# Editing a nanobody against a STAS domain-containing protein

The starting design was a 124-residue nanobody, modelled against a STAS domain-containing protein from Sporomusaceae, where it lay across helices and neighbouring strands. All structures and effects described here are model predictions, and none has been checked by experiment.

Target: MSILVKSDFEQVHINIGGDVCQEHIEFLKNKMLDHLQYGYRRIVLNLNAVGSCHAHALAMLSYVQYRMLTCDGELIIEDEQGIMEELVQA

Starting design: QVQLVESVGGLVQPGDSLRLSCAASGPHFATYSMAWFRQVPGKEREFVSHIIFVVNTQYADSVEGRFTISRDSAKRTVYLQMNTLAPEDTAAYYCAAARRLFSLRNRLELVDSWGQGTLVTVSS

Co-folded model of the target and the binder:
């Protein structure tokens, strides 16, 4: 799993590449929550370069989304390949 | 660019139940917020319920405990189960979708796609 983080005055962009395995889930969760705690309220998660994604990512992203709702934040998932769609259908 | 098609509504009696469905076509269903709104003629469109991402749900106070939103990802469909219907639930019901995983409760401007609407009438 590769990760590239870029932030500007409005939002944080998190670009993920390669395979998101089970051992990566906690790290990715904490990365997003750390930006929320720092004060960012808009996170753009780009999954367009992800080849495969462990099913635990659904529960993790649901938890992060819940945390963002409590802070009036927003999550945008960019997923042109439909990785999340595949996970939800499995 | 999600396209939304609601099921046919109906005429029911007070106390009855009705389930609405909304079929979504287009890419990325799993990463959309899906919601139901309703509108009584002469009033603004009001929030009913939404399901954000997989499991996070919110309801308007007037329907909490009576209505349940759910989704079936295999069928790319969102449902609104309406129980204990009362005449004040009479409205046109609209399915809505937004790419932002955000509360739509007070944010109609964030809706990217609306269904055509379906009429639910609860006789008085």
């Amino acid at each position: 799993m590769s990760i590239l983080v870029k932030s500007d005055f409005e939002q944080v962009h998190i670009n993920i590449g390669g395979d998101v395995c089970q051992e990566h889930i906690e790290f990715l969760k904490n990365k997003m929550l750390d930006h929320l705690q720092y004060g960012y309220r808009r996170i753009v998660l780009n999954l367009n370069a992800v080849g495969s994604c462990h099913a635990h990512a659904l529960a993790m992203l649901s938890y992060v989304q819940y945390r963002m709702l409590t802070c009036d934040g927003e999550l945008i998932i960019e997923d042109e390949q439909g990785i999340m769609e595949e996970l939800v259908q499995a | 660019q999600v396209q939304l098609v609601e099921s046919v509504g109906g005429l029911v009696q007070p106390g009855d139940s009705l389930r609405l469905s909304c079929a979504a076509s287009g890419p990325h269903f799993a990463t959309y917020s899906m919601a139901w709104f309703r509108q009584v003629p002469g009033k603004e469109r009001e929030f009913v319920s939404h399901i954000i991402f997989v499991v996070n749900t919110q309801y308007a106070d007037s329907v909490e405990g009576r209505f349940t939103i759910s989704r079936d990802s295999a069928k790319r469909t969102v449902y609104l189960q309406m129980n204990t219907l009362a005449p004040e639930d009479t409205a046109a019901y609209y399915c809505a979708a937004a790419r932002r995983l955000f509360s739509l409760r007070n944010r109609l401007e964030l809706v990217d796609s609306w269904g055509q609407g379906t009429l639910v009438t609860v006789s008085s």

Numbering is sequential along each chain rather than following an antibody scheme. In CDR1, binder H28 hydrogen-bonded to the backbone of target D79, while the backbones of F29 and A30 bonded to target E85. CDR2 rested on the helix carrying target L61, S62, Q65 and L69. CDR3 ran along the strand from target E74 to I77. From the framework, binder S73 touched target V88, and binder R76 formed a salt bridge with target E85.

Each mutant was made from the best design so far, the incumbent, and compared with it.

## 1. F53T

F53T scored below the incumbent. The binder's CDR2 phenylalanine had packed against target L61, S62 and I77, and the mutant could not be placed with confidence. Threonine is smaller and more polar, so it probably left this largely hydrophobic patch underfilled.

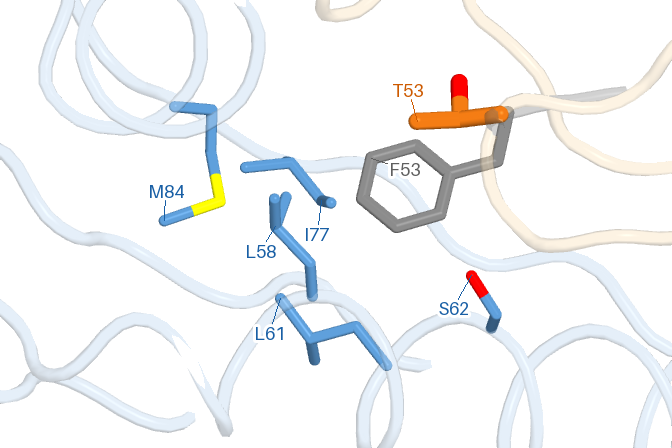
F53T laid onto the earlier pose near target L61, S62 and I77, with the old side chain gray, the new one orange and target residues blue. Here and below, any dashes link polar atoms that lie close in one sampled model; the text follows the consensus of the predictions, so the two can differ.

## 2. A30R and L101I

Together, A30R and L101I scored below the incumbent. Binder A30 had sat against target M84 and E85, while L101 in CDR3 had packed on target Q65, L75 and I77. No reliable pose emerged. A bulky arginine or an isoleucine branching close to the backbone might each have disturbed the fit.

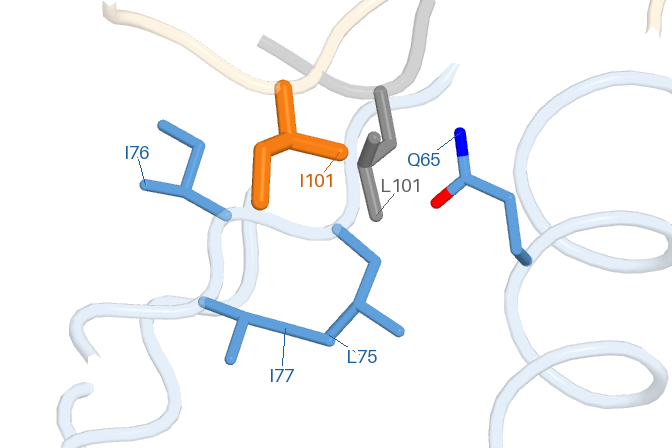
L101I beside target Q65, L75 and I77.

## 3. R100Y

The R100Y mutant scored below the incumbent. Binder R100 had packed on target I76 and formed a salt bridge with E74, despite the like charge of target R42 nearby. With tyrosine the pose became uncertain, suggesting that the salt bridge was worth more than relief from that repulsion.

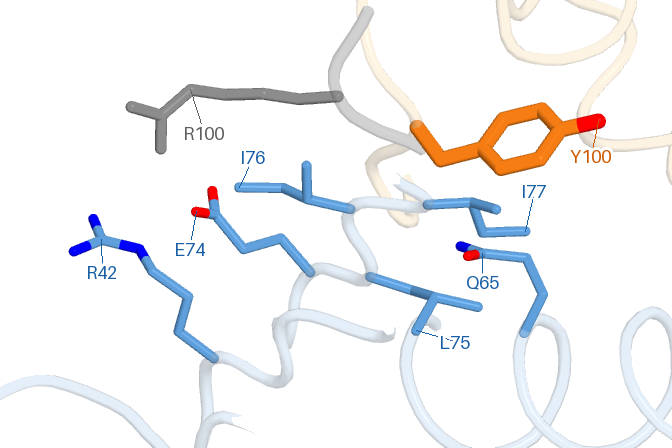
R100Y laid onto the earlier pose near target R42, E74 and I76.

## 4. A30Y and F53G

Combining A30Y with F53G gave a mutant that scored below the incumbent. Its placement was unresolved. Tyrosine added bulk where alanine had met target M84 and E85, and glycine removed the ring lying on target L61, S62 and I77. The latter echoed F53T, although either edit could have been responsible.

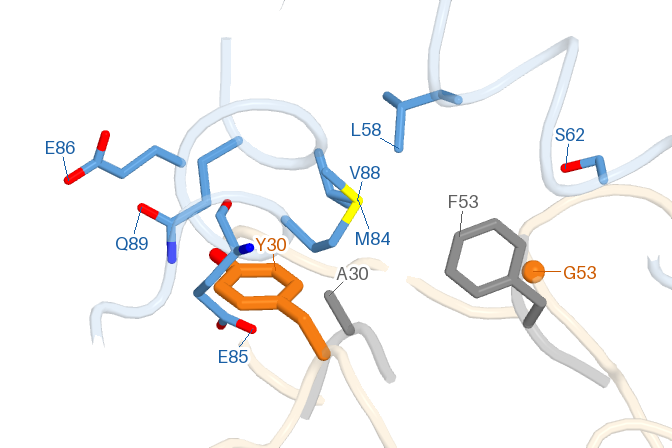
A30Y and F53G laid onto the earlier pose near target L58, S62, M84 and E85.

## 5. I52H, V54Q and L101A

With I52H, V54Q and L101A, the design scored below the incumbent. Binder I52 had packed on target Q65 and L69, V54 had grazed target L58 and S62, and L101 had reached target L75 and I77. Shrinking or polarizing three hydrophobic side chains plausibly explained why no dependable pose remained.

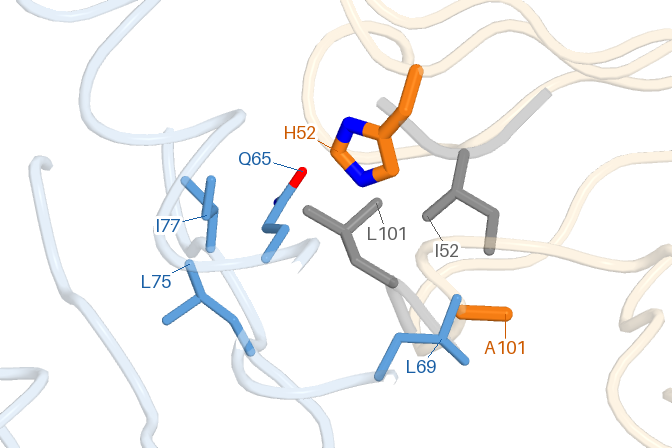
L101A and I52H beside target Q65, L69, L75 and I77.

## 6. F102R

F102R scored far above the incumbent and replaced it. In CDR3, phenylalanine had only packed against target E74. Arginine kept that contact and added salt bridges to both D72 and E74, while binder F53 gained packing on target Q65. A long, positive side chain apparently suited this acidic spot much better than a neutral ring.

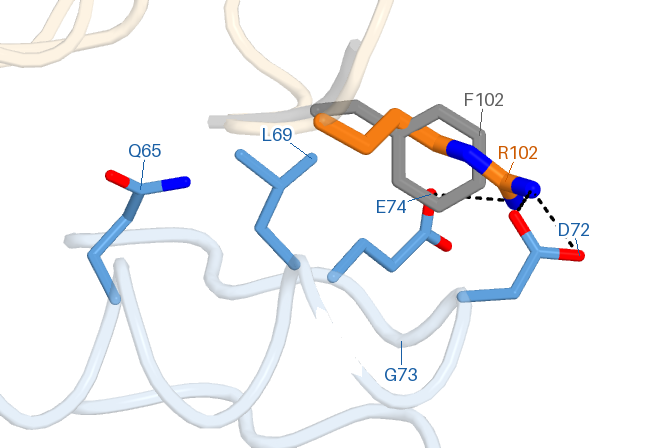
F102R beside target D72, G73 and E74.

## 7. N56I and R102G

Pairing N56I with R102G left the mutant far below the incumbent. Binder N56 had been hydrogen-bonding to target Q65, which an isoleucine side chain cannot do, and glycine could not bridge to target D72 and E74. Either loss may have contributed to the uncertain pose.

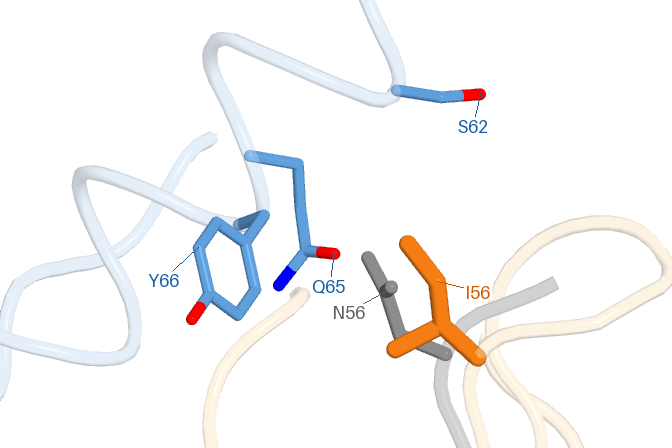
N56I laid onto the earlier pose near target S62, Q65 and Y66.

## 8. V55T and L101F

The mutant carrying V55T and L101F scored far above the incumbent, and both edits were kept. Like the leucine before it, F101 packed on target L75 and I77 and hydrogen-bonded through its backbone to Q65 and the L75 backbone, but it also packed on Q65. Binder V55 had made no stable contact, and T55 only brushed target S62.

Binder F53 additionally reached target L58 and M84, and V54 settled against target L58. Fuller hydrophobic packing was a likely reason for the gain, though neither edit was tried alone.

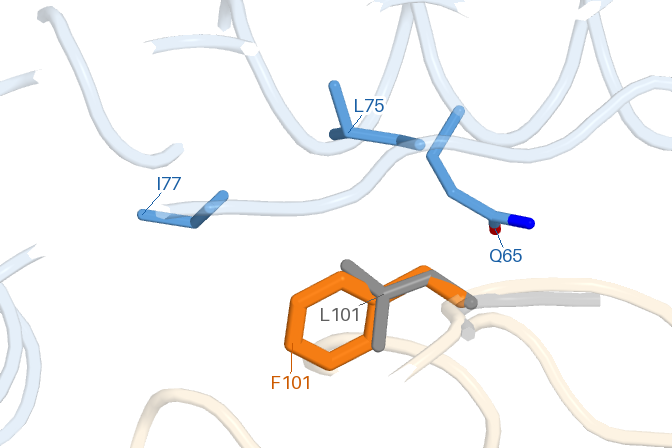
L101F beside target Q65, L75 and I77.

## 9. L108P

L108P scored far below the incumbent. Neither residue at this CDR3 position had lasting contact with the target, yet binder H28 lost its contacts with target D79 and E80, and F53 lost target I77. Proline restricts the backbone, so it may have reshaped the loop and altered how the nanobody sat.

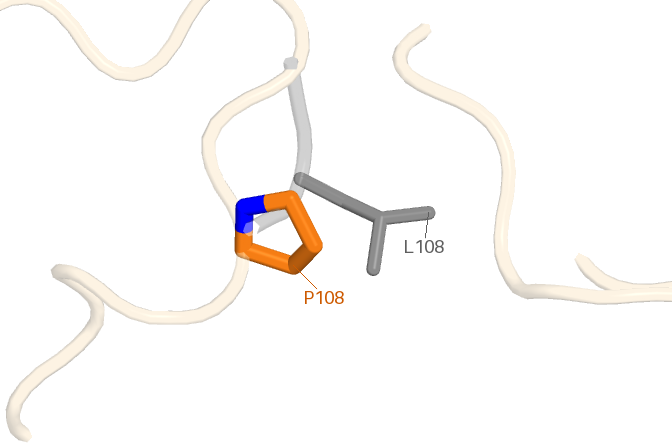
L108P, with no target residue close enough to be drawn.

## 10. S103D, L108P and E109D

S103D, L108P and E109D together scored below the incumbent. Binder S103 had only skimmed target L69. In a shifted pose, D103 packed on target L69 and E74 and bonded to E74 through its backbone, at the price of bringing like charges together. Binder positions 108 and 109 stayed off the interface.

Binder H28 moved from target D79 and E80 to E85, T31 gained target E85 and V88, and F29 lost its hydrogen bond to E85. The same H28 contacts had vanished with L108P alone, which pointed to the proline.

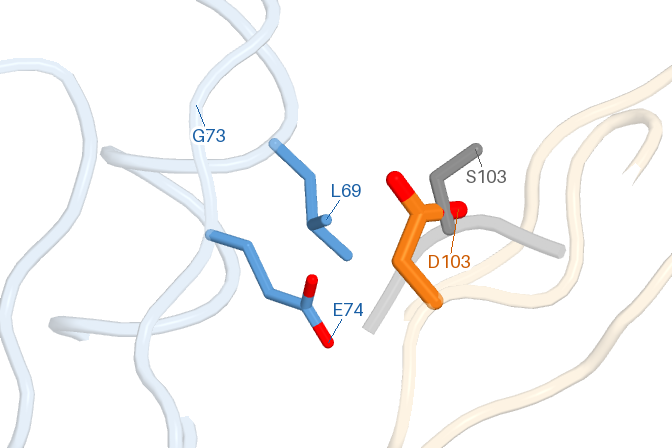
S103D near target L69, G73 and E74, with the old binder laid onto the new pose.

## 11. R99Y and R102H

With R99Y and R102H, the mutant scored far below the incumbent. Binder R99 had hydrogen-bonded to the backbone of target I77, and R102 had bridged to D72 and E74. Histidine is shorter and mostly uncharged, so it was probably a poor substitute, but the loss of a trustworthy pose could not be assigned to one edit.

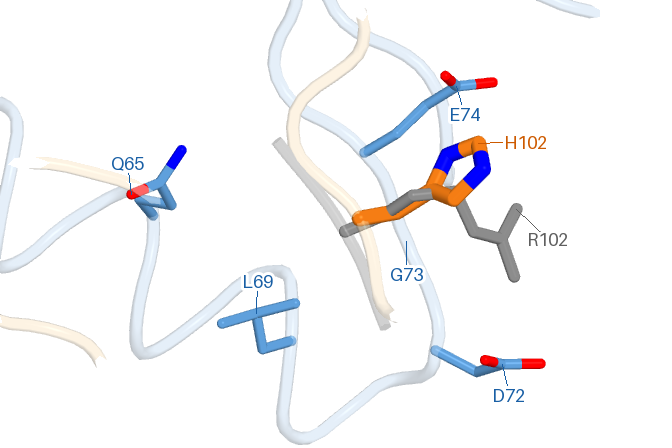
R102H beside target D72, G73 and E74.

## 12. V54E, S103D and E109D

The combination of V54E, S103D and E109D scored above the incumbent and was carried forward. Binder E54 gave up the valine's packing on target L58 and S62, D103 only skimmed target L69 as serine had, and position 109 remained out of contact. Binder A30 also lost target V88. These contacts did not explain the gain.

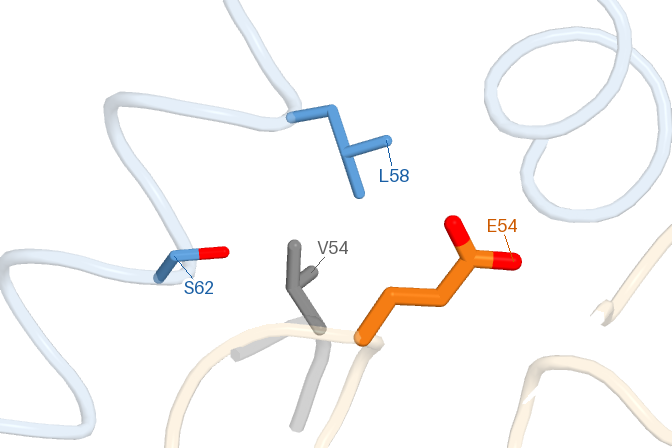
V54E near target L58 and S62.

## 13. F53G, R100S and F101Y

Introducing F53G, R100S and F101Y put the design far below the incumbent. No convincing pose was found. Glycine removed a ring that had spanned target L58, L61, S62, Q65, I77 and M84, serine gave up the salt bridge to target E74, and tyrosine added a hydroxyl to the ring on target L75 and I77. The first two losses could have sufficed, so little was learned about F101Y.

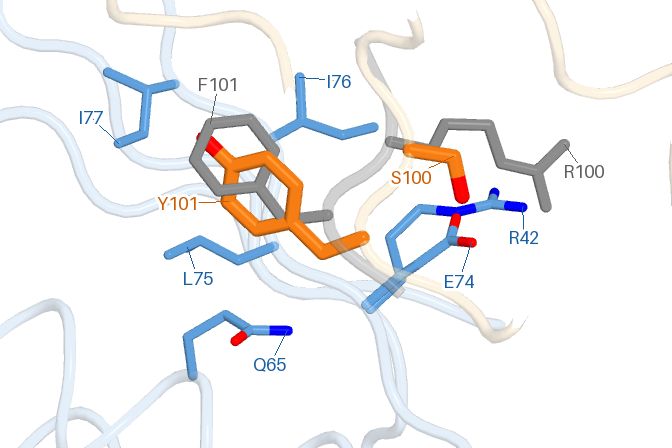
F101Y and R100S laid onto the earlier pose near target R42, E74, L75 and I77.

## 14. N56K and R102Y

N56K with R102Y scored far below the incumbent. Binder N56 had hydrogen-bonded to the backbone of target S62, a contact that the longer lysine might not reproduce, and tyrosine lacked the charge to pair with target D72 and E74. The mutant's position could not be established.

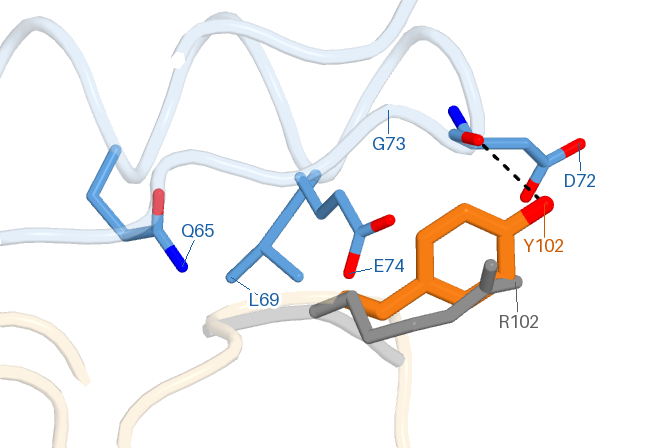
R102Y beside target D72, G73 and E74.

## 15. T55W

The T55W mutant scored far below the incumbent. Although binder T55 had made only glancing contact with target S62, tryptophan left the pose in doubt. Its large ring may have crowded the helix or distorted CDR2, where the smaller valine and threonine had both been accommodated.

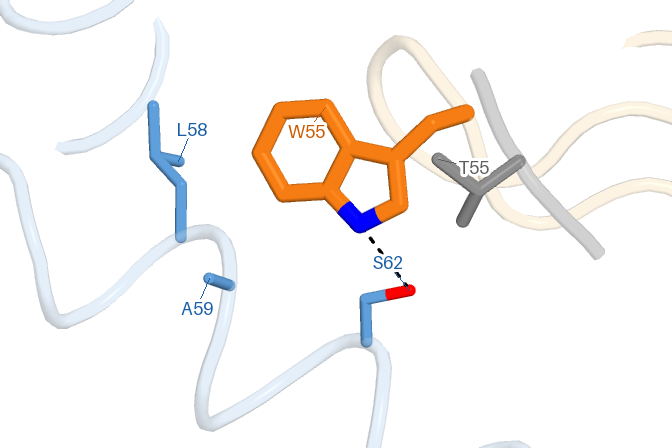
T55W near target L58, A59 and S62.

## 16. R102Y

On its own, R102Y scored far below the incumbent. Tyrosine hydrogen-bonded to target D72 and packed on D72, G73 and E74, but the salt bridges were gone, and binder R100 no longer packed on E74. This isolated edit suggested that neutral contacts could not replace charge pairing here.

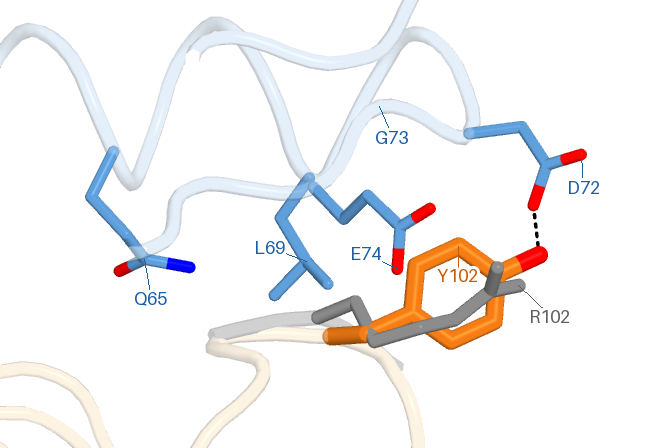
R102Y next to target D72, G73 and E74.

## 17. T31K and Q58E

Adding T31K and Q58E gave a mutant far below the incumbent. Binder T31 had packed on target I77 and M84, and binder Q58 had lightly touched target L69. Both edits put charges beside hydrophobic residues, a possible reason why no credible pose resulted.

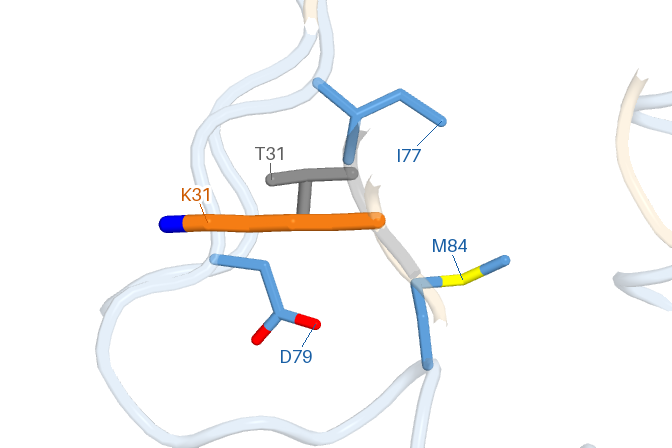
T31K near target I77, D79 and M84.

## 18. H28P, T31I and R102K

H28P, T31I and R102K jointly scored far below the incumbent. Proline lost the histidine's hydrogen bond to target D79 and its packing on E80, merely grazing D79 and E85. I31 kept the contacts with target I77 and M84. K102 formed a salt bridge and a hydrogen bond with target D72, but only packed on E74.

Binder A30 regained target V88, and binder R76 its salt bridge to E85. The losses at positions 28 and 102 probably outweighed these gains, though their shares were unknown.

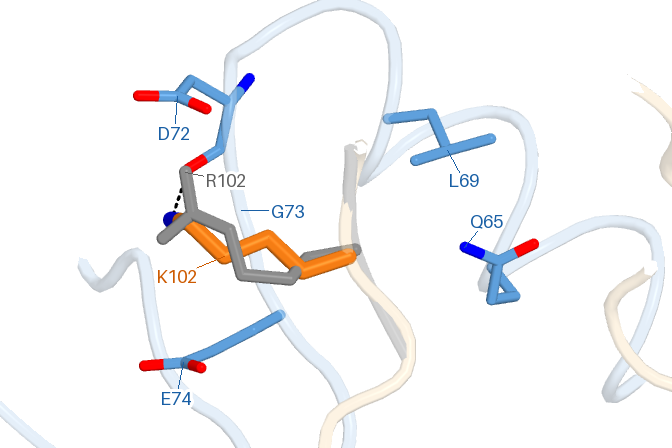
R102K beside target D72, G73 and E74.

## The best design and what the target wants

The best design was mutant 12, carrying V54E, V55T, L101F, F102R, S103D and E109D. It scored far above the starting design, and its interface was predicted with confidence.

Best design: QVQLVESVGGLVQPGDSLRLSCAASGPHFATYSMAWFRQVPGKEREFVSHIIFETNTQYADSVEGRFTISRDSAKRTVYLQMNTLAPEDTAAYYCAAARRFRDLRNRLDLVDSWGQGTLVTVSS

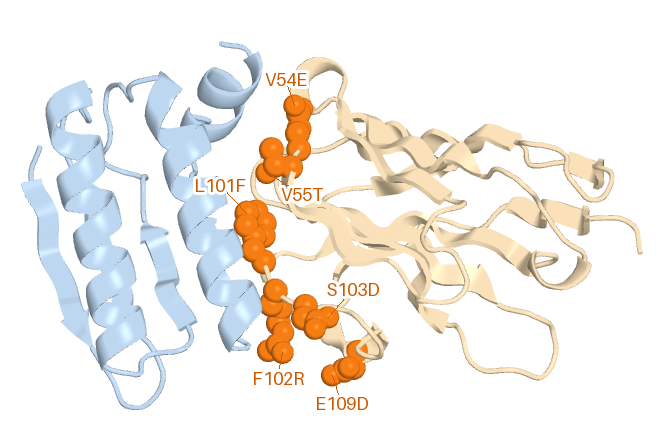
The whole final complex, with the target pale blue, the binder pale orange and side chains that differ from the start as orange spheres.

The predictions favored a hydrophobic centre flanked by polar contacts. Large nonpolar side chains, here phenylalanines at binder positions 53 and 101, covered target L58, L61, L75, I77 and M84, while the backbone at 101 paired with that of target L75. Arginines at binder positions 100 and 102 matched the acidic edge, both pairing with target E74 and the latter also with D72. The arginine at 102 gave the clearest gain from any single edit.

Around this centre, the best design kept small A30, uncharged T31 and hydrophobic I52, along with hydrogen bonds from H28, N56 and R99 to the target backbone. These binder positions were edited only in combinations, so their requirements were less certain.

The predictions argued against a small side chain at binder position 53, tryptophan at 55, a neutral ring at 100 or 102, and proline at 108, even though that position lay off the interface.